Q: The target is an OsmC family protein from a Bacillota bacterium: MDVNLKLNGAWFDAANAKGAKIKLGTGQEDGVSPMEAVLMAAGGCSGIDIVSILEKMRQPLEGLEIIVSGQRRENYPKYFQDIFIKYVLTGRLDADKVQRAIDLSLEKYCSVTNGLEPKAKITYEFVINNEGGFS

The starting binder is a nanobody, numbered sequentially along its chain: QVQLQESGGGLVQAGGSLRLSCAASGTFFSIISMGWYRQAPGKQREWVAGISPKGSTNYADFVKGRFTISRDNAKNTVFLQMNSLKPEDTAVYYCNRIGDYYGPRPVPWGKGTQVTVSS

Predicted structure:
Amino acid sequence: MDVNLKLNGAWFDAANAKGAKIKLGTGQEDGVSPMEAVLMAAGGCSGIDIVSILEKMRQPLEGLEIIVSGQRRENYPKYFQDIFIKYVLTGRLDADKVQRAIDLSLEKYCSVTNGLEPKAKITYEFVINNEGGFS
Amino acid sequence: QVQLQESGGGLVQAGGSLRLSCAASGTFFSIISMGWYRQAPGKQREWVAGISPKGSTNYADFVKGRFTISRDNAKNTVFLQMNSLKPEDTAVYYCNRIGDYYGPRPVPWGKGTQVTVSS
């Protein structure tokens, strides 16, 4: 697997072998910072696993939104010490199966989060939104 | 950290109206389902109404047609418009998140807002 990054002004134009592109920059105007890209990768990698696992569990997932927060060291190198992932799911889902899917991703399948550990402590929460009326 | 503050309660005669507000502090309010609950003296807290992030609503049978839930995601606020109030609507009203939750930071109940409906 290879990716290409080309300096273009205040950012990098990054592309994979297929030509899919993102902008990586440290400026305030455009793009995604490298540290933000790490958080996006943690959320995206685990999210892809969760979608696949819930499908195999016959759980009818209708929506998934993921918020990823990171706490960096105060001194250099300022890597993430803590990463917190909030999974917001929509559908008629069994909470125990949702928890199992997230645990299976984070423990076994998500290479991004496992690659960040143990330097980053990874914790999570989830909520299963409904259309109202259940408590 | 999400904190909730209910307001808009008061004393009203039967047939009257009140509008309750629920201000939420914290991030990501706009993606969470919210609801109203009530608790009369000596009774358990009961669900009244719910609203999804996209605005889909549902109501308990005992308030259907009289109450309307709404939200303003820009202001992190949920509302309950209560019309045709009855003495049996007398309770402390609370807002909270609805749906199954797992994690270290469940949303604590606020103080609520008292609604009193006189005959």

A: Every structure and outcome here is a computed prediction, with no experimental confirmation.

Q: Tyr101, in the binder's CDR3, lies against the target's Glu125 and hydrogen-bonds to it. Does Y101R weaken or strengthen binding?

A: It greatly weakens predicted binding, so the starting design remains the parent. Arginine might seem a natural partner for glutamate, but the variant has no reliable modelled placement, so there are no contacts to explain the loss.

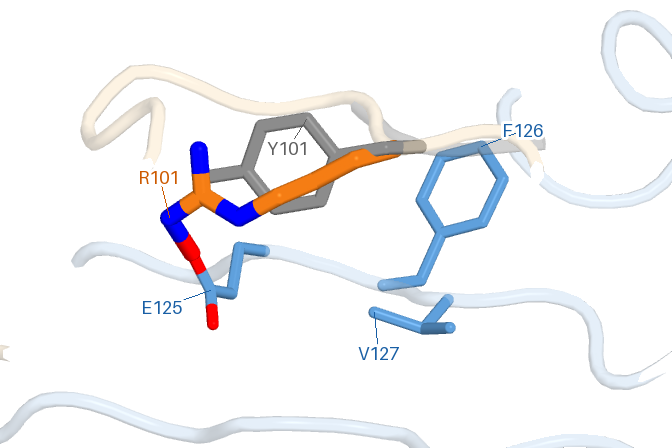
Y101R with Glu125, Phe126 and Val127, showing the old side chain in gray, the new one in orange and target residues in blue. Only one of the repeated predictions is pictured each time, with dashes for its possible hydrogen bonds; the text counts only contacts that most of the models share.

Q: Next door, Tyr102 touches the target's Gln99, Tyr124 and Phe126, and pairs its backbone with that of Phe126. Is Y102R a gain or a loss?

A: A predicted gain, and this variant becomes the parent. Arg102 keeps the backbone bond and the contact with Phe126 but gives up Tyr124. On the target's helix, it rests against Ala95 and Asp96, forms a salt bridge with Asp96 and hydrogen-bonds to Gln99. A long, positive side chain probably suits this acidic, polar patch.

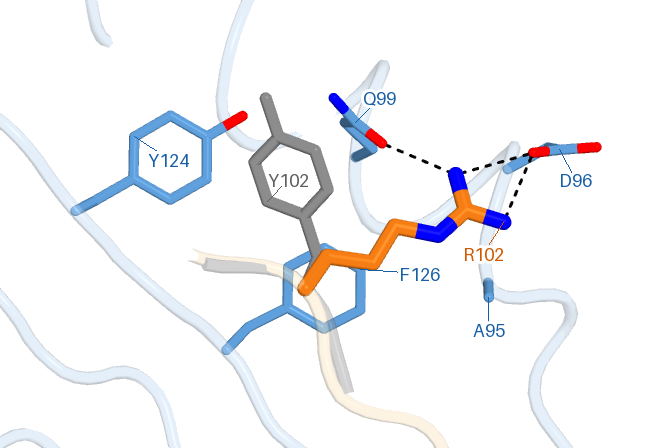
Y102R with the target's Ala95, Asp96, Gln99, Tyr124 and Phe126.

Q: Ser33 in CDR1 touches the target's Asn129, bonds to it through the binder backbone, and also hydrogen-bonds to the backbone of Asn130. Does S33H gain or lose affinity compared with the parent?

A: It loses predicted affinity and is set aside. His33 holds on to Asn129 and reaches the target's Glu131 and Phe134, and the binder's Asn58 also meets Phe134. However, the Asn130 bond disappears, the binder's Ile32 leaves target Val88, and framework Trp47 leaves target Gly132 and Gly133. The larger ring seems to disturb the fit of this target loop.

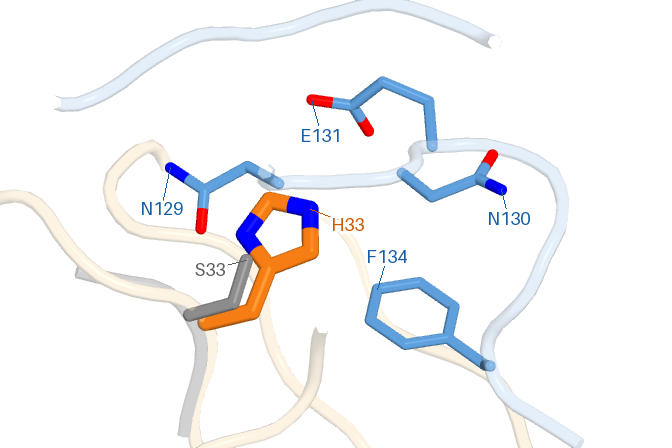
S33H beside the target's Asn129, Asn130, Glu131 and Phe134.

Q: Is it true that S33W, replacing the same serine beside target Asn129 and Asn130, would leave binding unaffected?

A: No, predicted binding drops sharply, and Ser33 stays. No dependable bound arrangement emerges. Taken with histidine, this suggests that the position needs a small side chain able to bond to the loop's backbone.

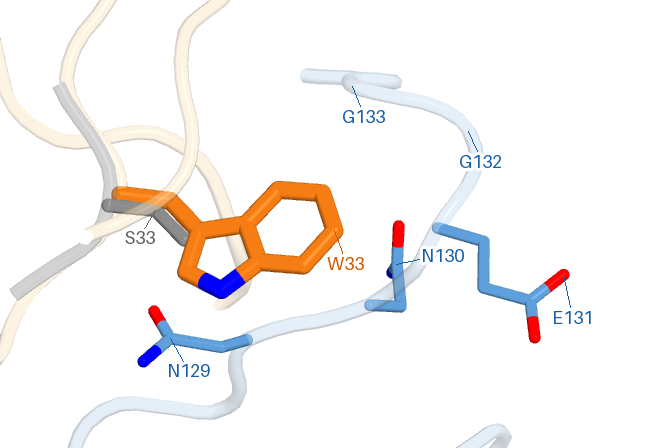
S33W with the target loop from Asn129 to Gly133.

Q: In the parent, Ile98 of CDR3 rests on the target's Glu131. Does I98S weaken or strengthen binding?

A: Neither; computed binding is about steady, and the parent is kept. Ser98 only grazes the target's Val127, Ile128, Asn130 and Phe134, while the binder's Trp47 and Asn58 lose their packing with target Gly132 and Glu131, respectively. Isoleucine's bulk apparently contributes little here.

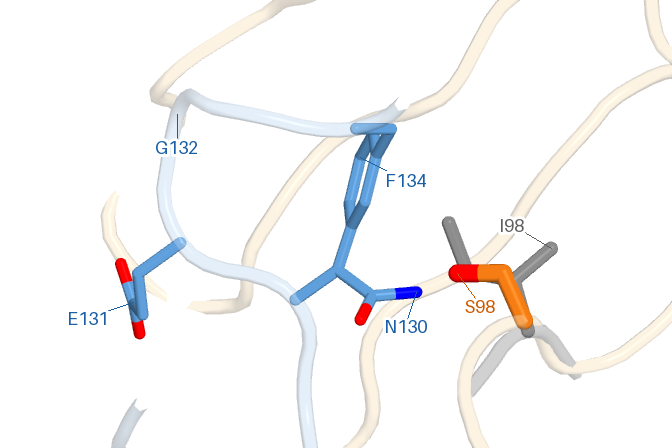
I98S near the target's Asn130, Glu131, Gly132 and Phe134.

Q: Pro53 in CDR2 sits against the target's Asn129. In your view, is P53R a gain or a loss?

A: A large predicted loss, so proline stays. The variant cannot be placed on the target with confidence. Proline's compact, rigid ring may shape CDR2 in a way that a long, flexible side chain cannot.

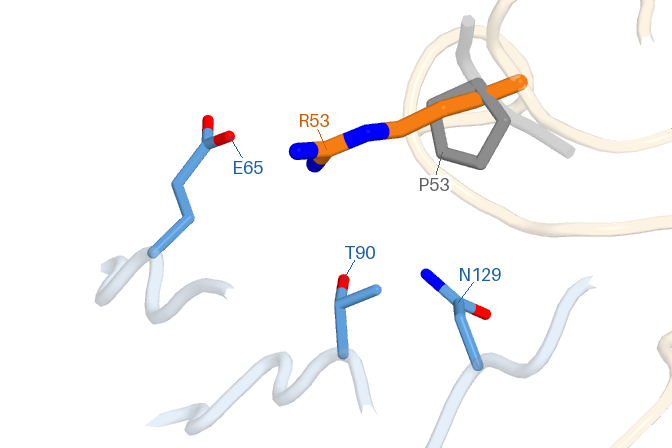
P53R with the target's Glu65, Thr90 and Asn129.

Q: Pro104 in CDR3 leans on the target's Phe84. Explain whether P104G gains or loses affinity.

A: It loses a great deal of predicted affinity and is not kept. Its bound position is uncertain. Proline often stacks well on aromatic rings, and glycine removes that surface while loosening the backbone; either change could be responsible.

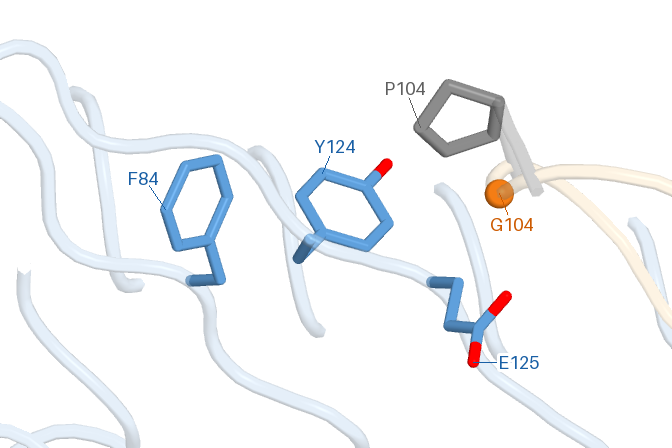
P104G beside the target's Phe84, Tyr124 and Glu125.

Q: Ile32 in CDR1 contacts the target's Val88. Would I32F leave binding unaffected?

A: No, binding is predicted to rise, and I32F joins Y102R in the parent. Phe32 spans Ile67, Val88 and Val127 on the target's strands, although the binder's Arg97 loses its own contact with Val127. The broader ring probably covers this hydrophobic patch more fully than isoleucine does.

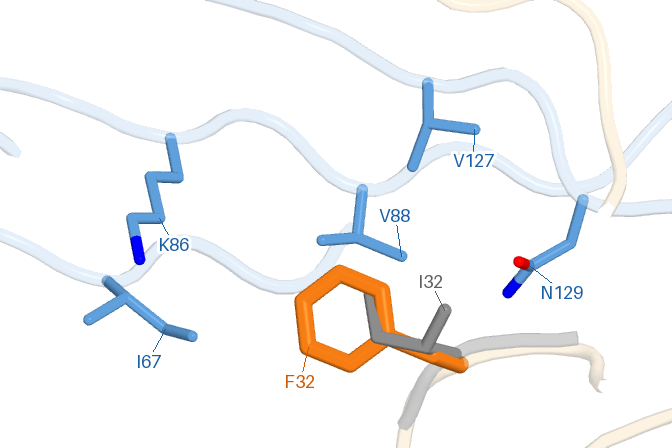
I32F with the target's Ile67, Lys86, Val88, Val127 and Asn129.

Q: Gly50 in CDR2 only brushes the target's Glu131. Does G50L weaken or strengthen binding?

A: It severely weakens modelled binding, so glycine is retained. No trustworthy complex is predicted. A light contact need not mean spare room, and leucine may crowd either the target loop or neighbouring binder residues.

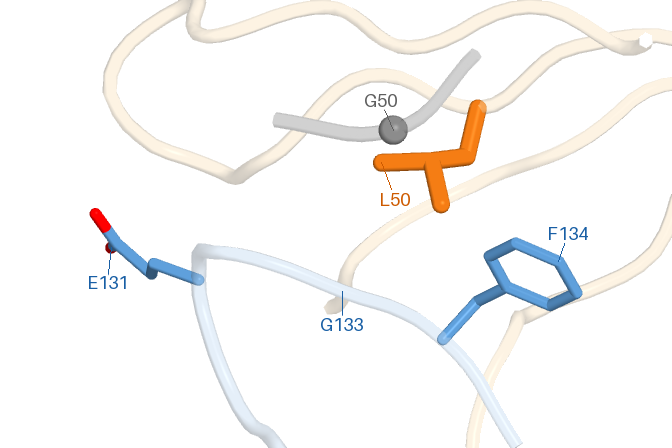
G50L near the target's Glu131, Gly133 and Phe134.

Q: Asp100 in CDR3 touches the target's Ile128, and their backbones share a hydrogen bond. Is D100K a gain or a loss?

A: A predicted loss, leaving the parent unchanged. Lys100 keeps both interactions, so the contacts do not explain the result. Removing the negative charge, or adding a positive one near the binder's Arg102, may be unfavorable.

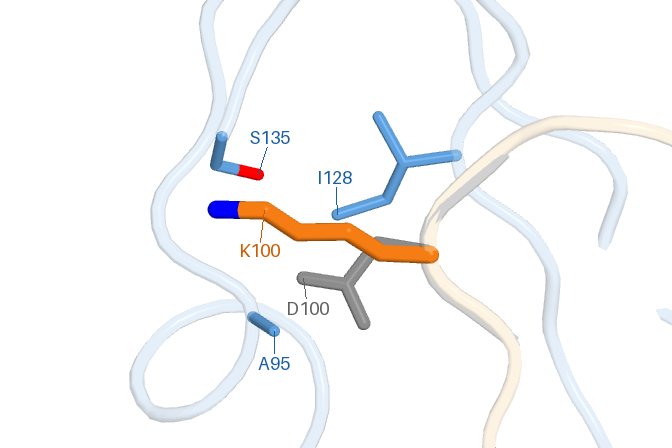
D100K with the target's Ala95, Ile128 and Ser135.

Q: P53D puts an acid in place of the CDR2 proline that touches target Asn129. Does it gain or lose affinity against the parent?

A: It loses heavily in predicted affinity and is dropped. As with arginine, no convincing binding position is found. Since opposite charges both fare badly, the loss of proline's shape is the likelier cause.

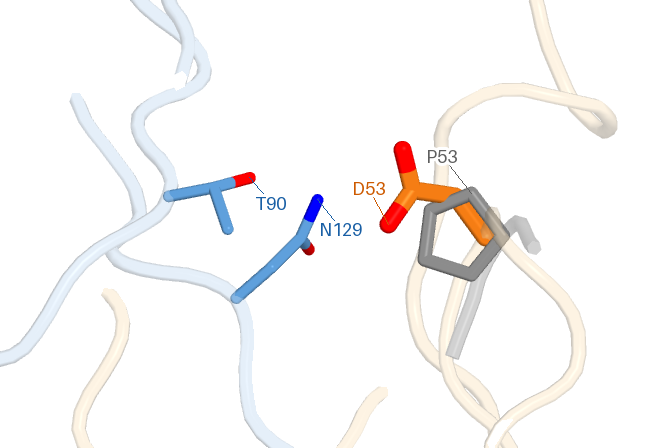
P53D laid onto the earlier design's pose, with the target's Thr90 and Asn129.

Q: D100F replaces the aspartate paired with target Ile128 with an aromatic residue. Is it true that binding would be unaffected?

A: No, computed binding drops, and Asp100 stays. Phe100 keeps the backbone bond and touches the target's Ala95, Phe126 and Ile128. But the binder's Arg102 stops packing against target Ala95 and Asp96, and its Ser56 loses a hydrogen bond to target Glu131. The ring may compete with Arg102 for space, though the loss with lysine too suggests that aspartate's charge or small size matters.

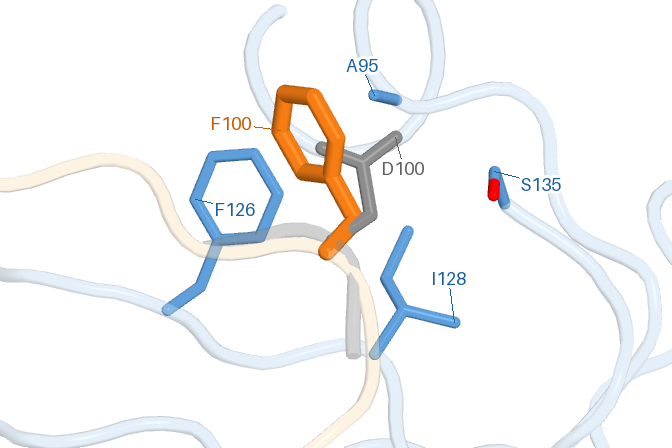
D100F among the target's Ala95, Phe126, Ile128 and Ser135.

Q: Ser52 in CDR2 lies against the target's Glu131. Does S52H weaken or strengthen binding?

A: It strengthens predicted binding, and the parent now carries S52H with I32F and Y102R. His52 still touches Glu131, adds contacts with the target's Thr90, Asn129 and Asn130, and hydrogen-bonds to Thr90. Its polar ring appears to have the reach to bridge the target's strand and loop.

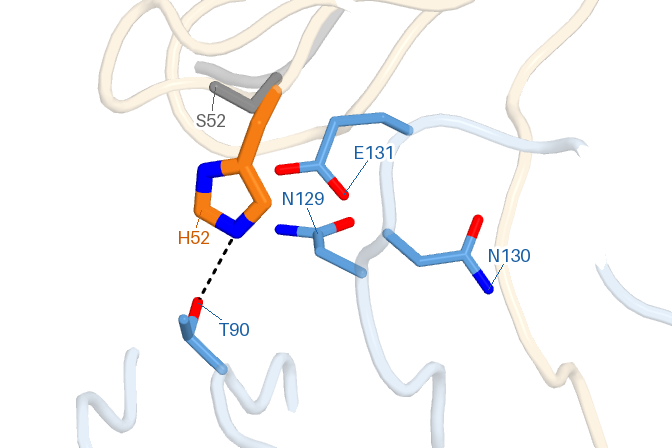
S52H with the target's Thr90, Asn129, Asn130 and Glu131.

Q: P104I swaps the CDR3 proline on target Phe84 for a branched hydrophobic residue. Is that a gain or a loss?

A: A large loss in the prediction, so Pro104 remains. Ile104 no longer rests on Phe84 and only skims the target's Glu125, while the binder's His52 loses its bond to target Thr90. Neither glycine's flexibility nor isoleucine's greasy bulk substitutes for proline, which points to a need for its ring geometry.

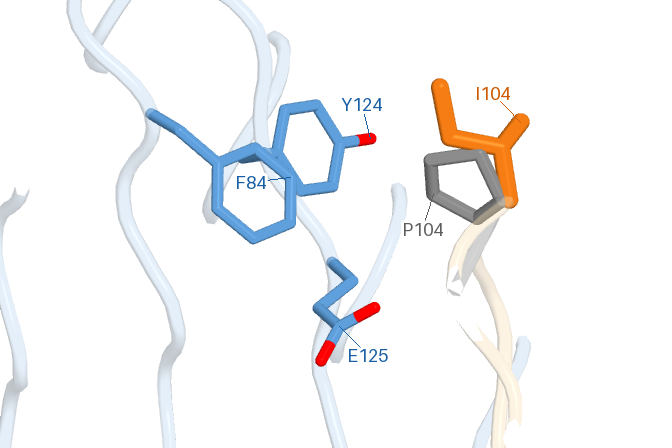
P104I near the target's Phe84, Tyr124 and Glu125.

Q: The binder's His52 bonds to target Thr90 and touches it along with Asn129, Asn130 and Glu131. Explain whether H52Y gains or loses affinity.

A: It loses much of its predicted affinity, and histidine is kept. Tyr52 touches the same residues but lacks the Thr90 hydrogen bond. Nearby, the binder's Pro53 and Ser56 lose their packing against target Asn129 and Glu131, and its Asn58 loses a bond to the backbone of target Gly132. The larger ring probably unsettles the fit across CDR2.

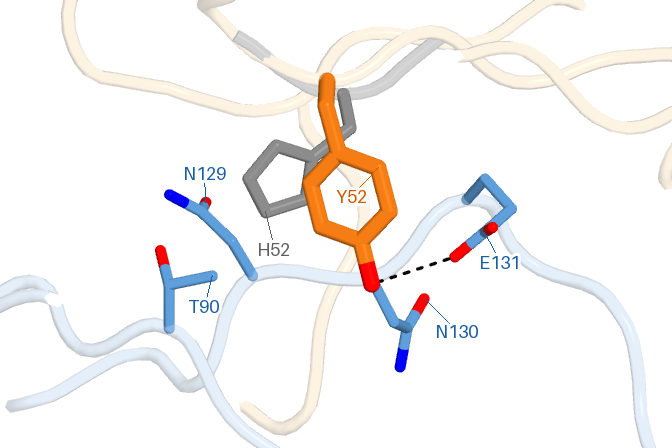
H52Y beside the target's Thr90, Asn129, Asn130 and Glu131.

Q: Ser56 in CDR2 touches the target's Glu131 and hydrogen-bonds to it. Would S56L leave binding unaffected?

A: No, binding is expected to fall, so the mutation is not carried forward. Leu56 hardly reaches Glu131, and the binder's His52 loses both its contact with that residue and its bond to target Thr90. A small hydroxyl likely suits the glutamate better than a hydrocarbon side chain, which cannot donate a hydrogen bond.

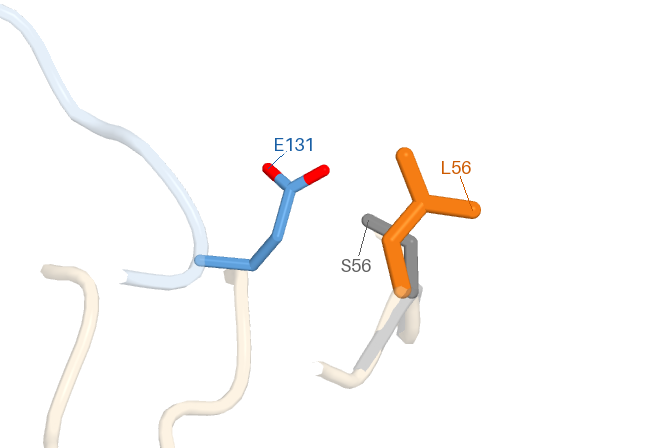
S56L with the target's Glu131.

Q: In the present parent, Tyr101 hydrogen-bonds to target Glu125 and lies against both Glu125 and Val127. Does Y101R weaken or strengthen binding in this setting?

A: It again greatly weakens predicted binding, and tyrosine stays. This time Arg101 forms a salt bridge with Glu125 and touches Val127, and the binder's Ser33 gains a hydrogen bond to target Asn129. Yet the packing against Glu125 goes, and the binder's His52 comes away from target Thr90. With losses in both parents, tyrosine's flat ring and hydroxyl seem to matter more than a complementary charge.

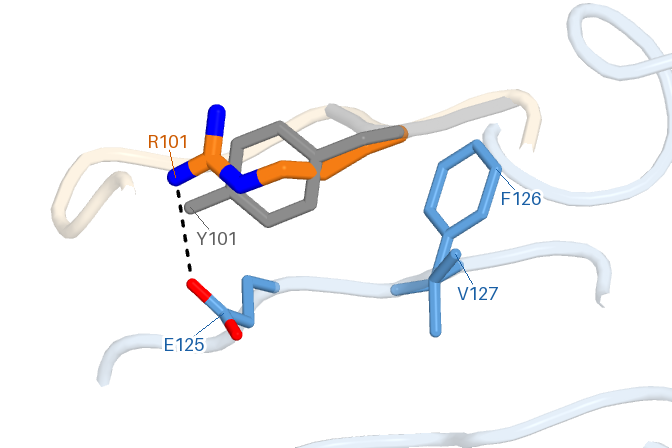
Y101R beside the target's Glu125, Phe126 and Val127.

Q: H52F puts a nonpolar ring where histidine links target Thr90 to the loop from Asn129 to Glu131. Is it a gain or a loss?

A: A large predicted loss, and the parent stands. The variant has no credible modelled placement. Phenylalanine is larger than histidine, as tyrosine is, and its ring cannot make the Thr90 bond, so both size and polarity probably count.

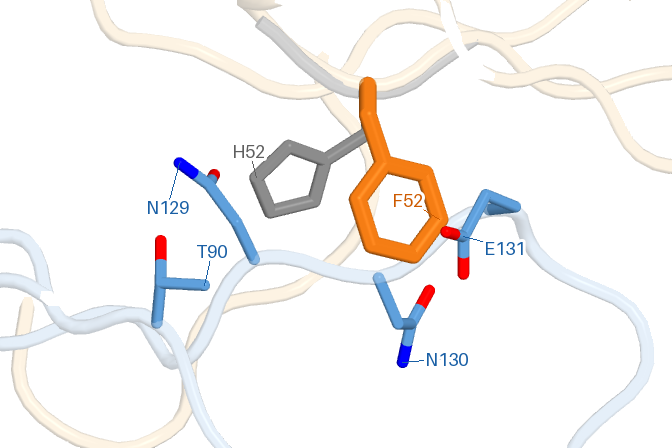
H52F laid onto the earlier design's pose, with the target's Thr90, Asn129, Asn130 and Glu131.

Q: Which design comes out best overall?

A: The one carrying I32F, S52H and Y102R, which has a confidently modelled interface and is predicted to bind far better than the start: QVQLQESGGGLVQAGGSLRLSCAASGTFFSIFSMGWYRQAPGKQREWVAGIHPKGSTNYADFVKGRFTISRDNAKNTVFLQMNSLKPEDTAVYYCNRIGDYRGPRPVPWGKGTQVTVSS

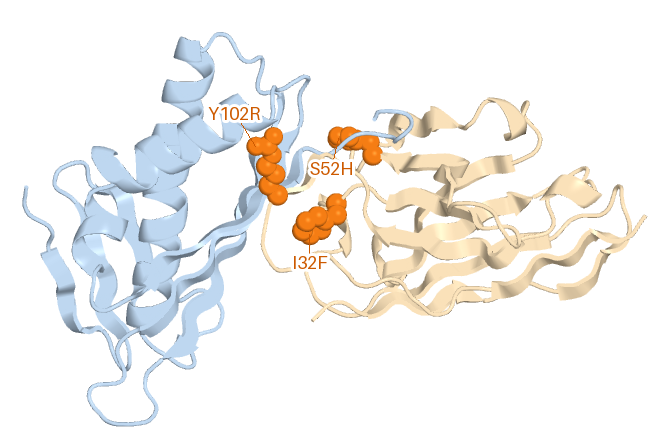
The whole final complex, with the target in pale blue, the binder in pale orange and the side chains that differ from the start as orange spheres.

Q: What does this target want from a binder?

A: The predictions favor a CDR3 that pairs with the target's strand, using the backbones of binder positions 100 and 102 to bond to Ile128 and Phe126. Along that stretch they prefer aspartate at 100, tyrosine at 101 against target Glu125, arginine at 102 reaching target Asp96 and Gln99, and proline at 104 on target Phe84. In CDR1, they favor an aromatic ring at 32, which joins the binder's Phe28 and Ile31 over the hydrophobic patch around target Ile67 and Val88.

Along the target loop from Asn129 to Gly133, they favor compact, mostly polar binder residues: Ser33 and Ser56 for hydrogen bonds, His52 to reach target Thr90, and Gly50 and Pro53, probably for shape. Position 98 tolerates either isoleucine or serine.

The predictions argue against bulk at binder positions 33 and 50, larger rings at 52, leucine at 56, lysine or phenylalanine at 100, and replacing Pro53 or Pro104. They also caution that a new contact or salt bridge can come with weaker predicted binding when existing interactions are lost.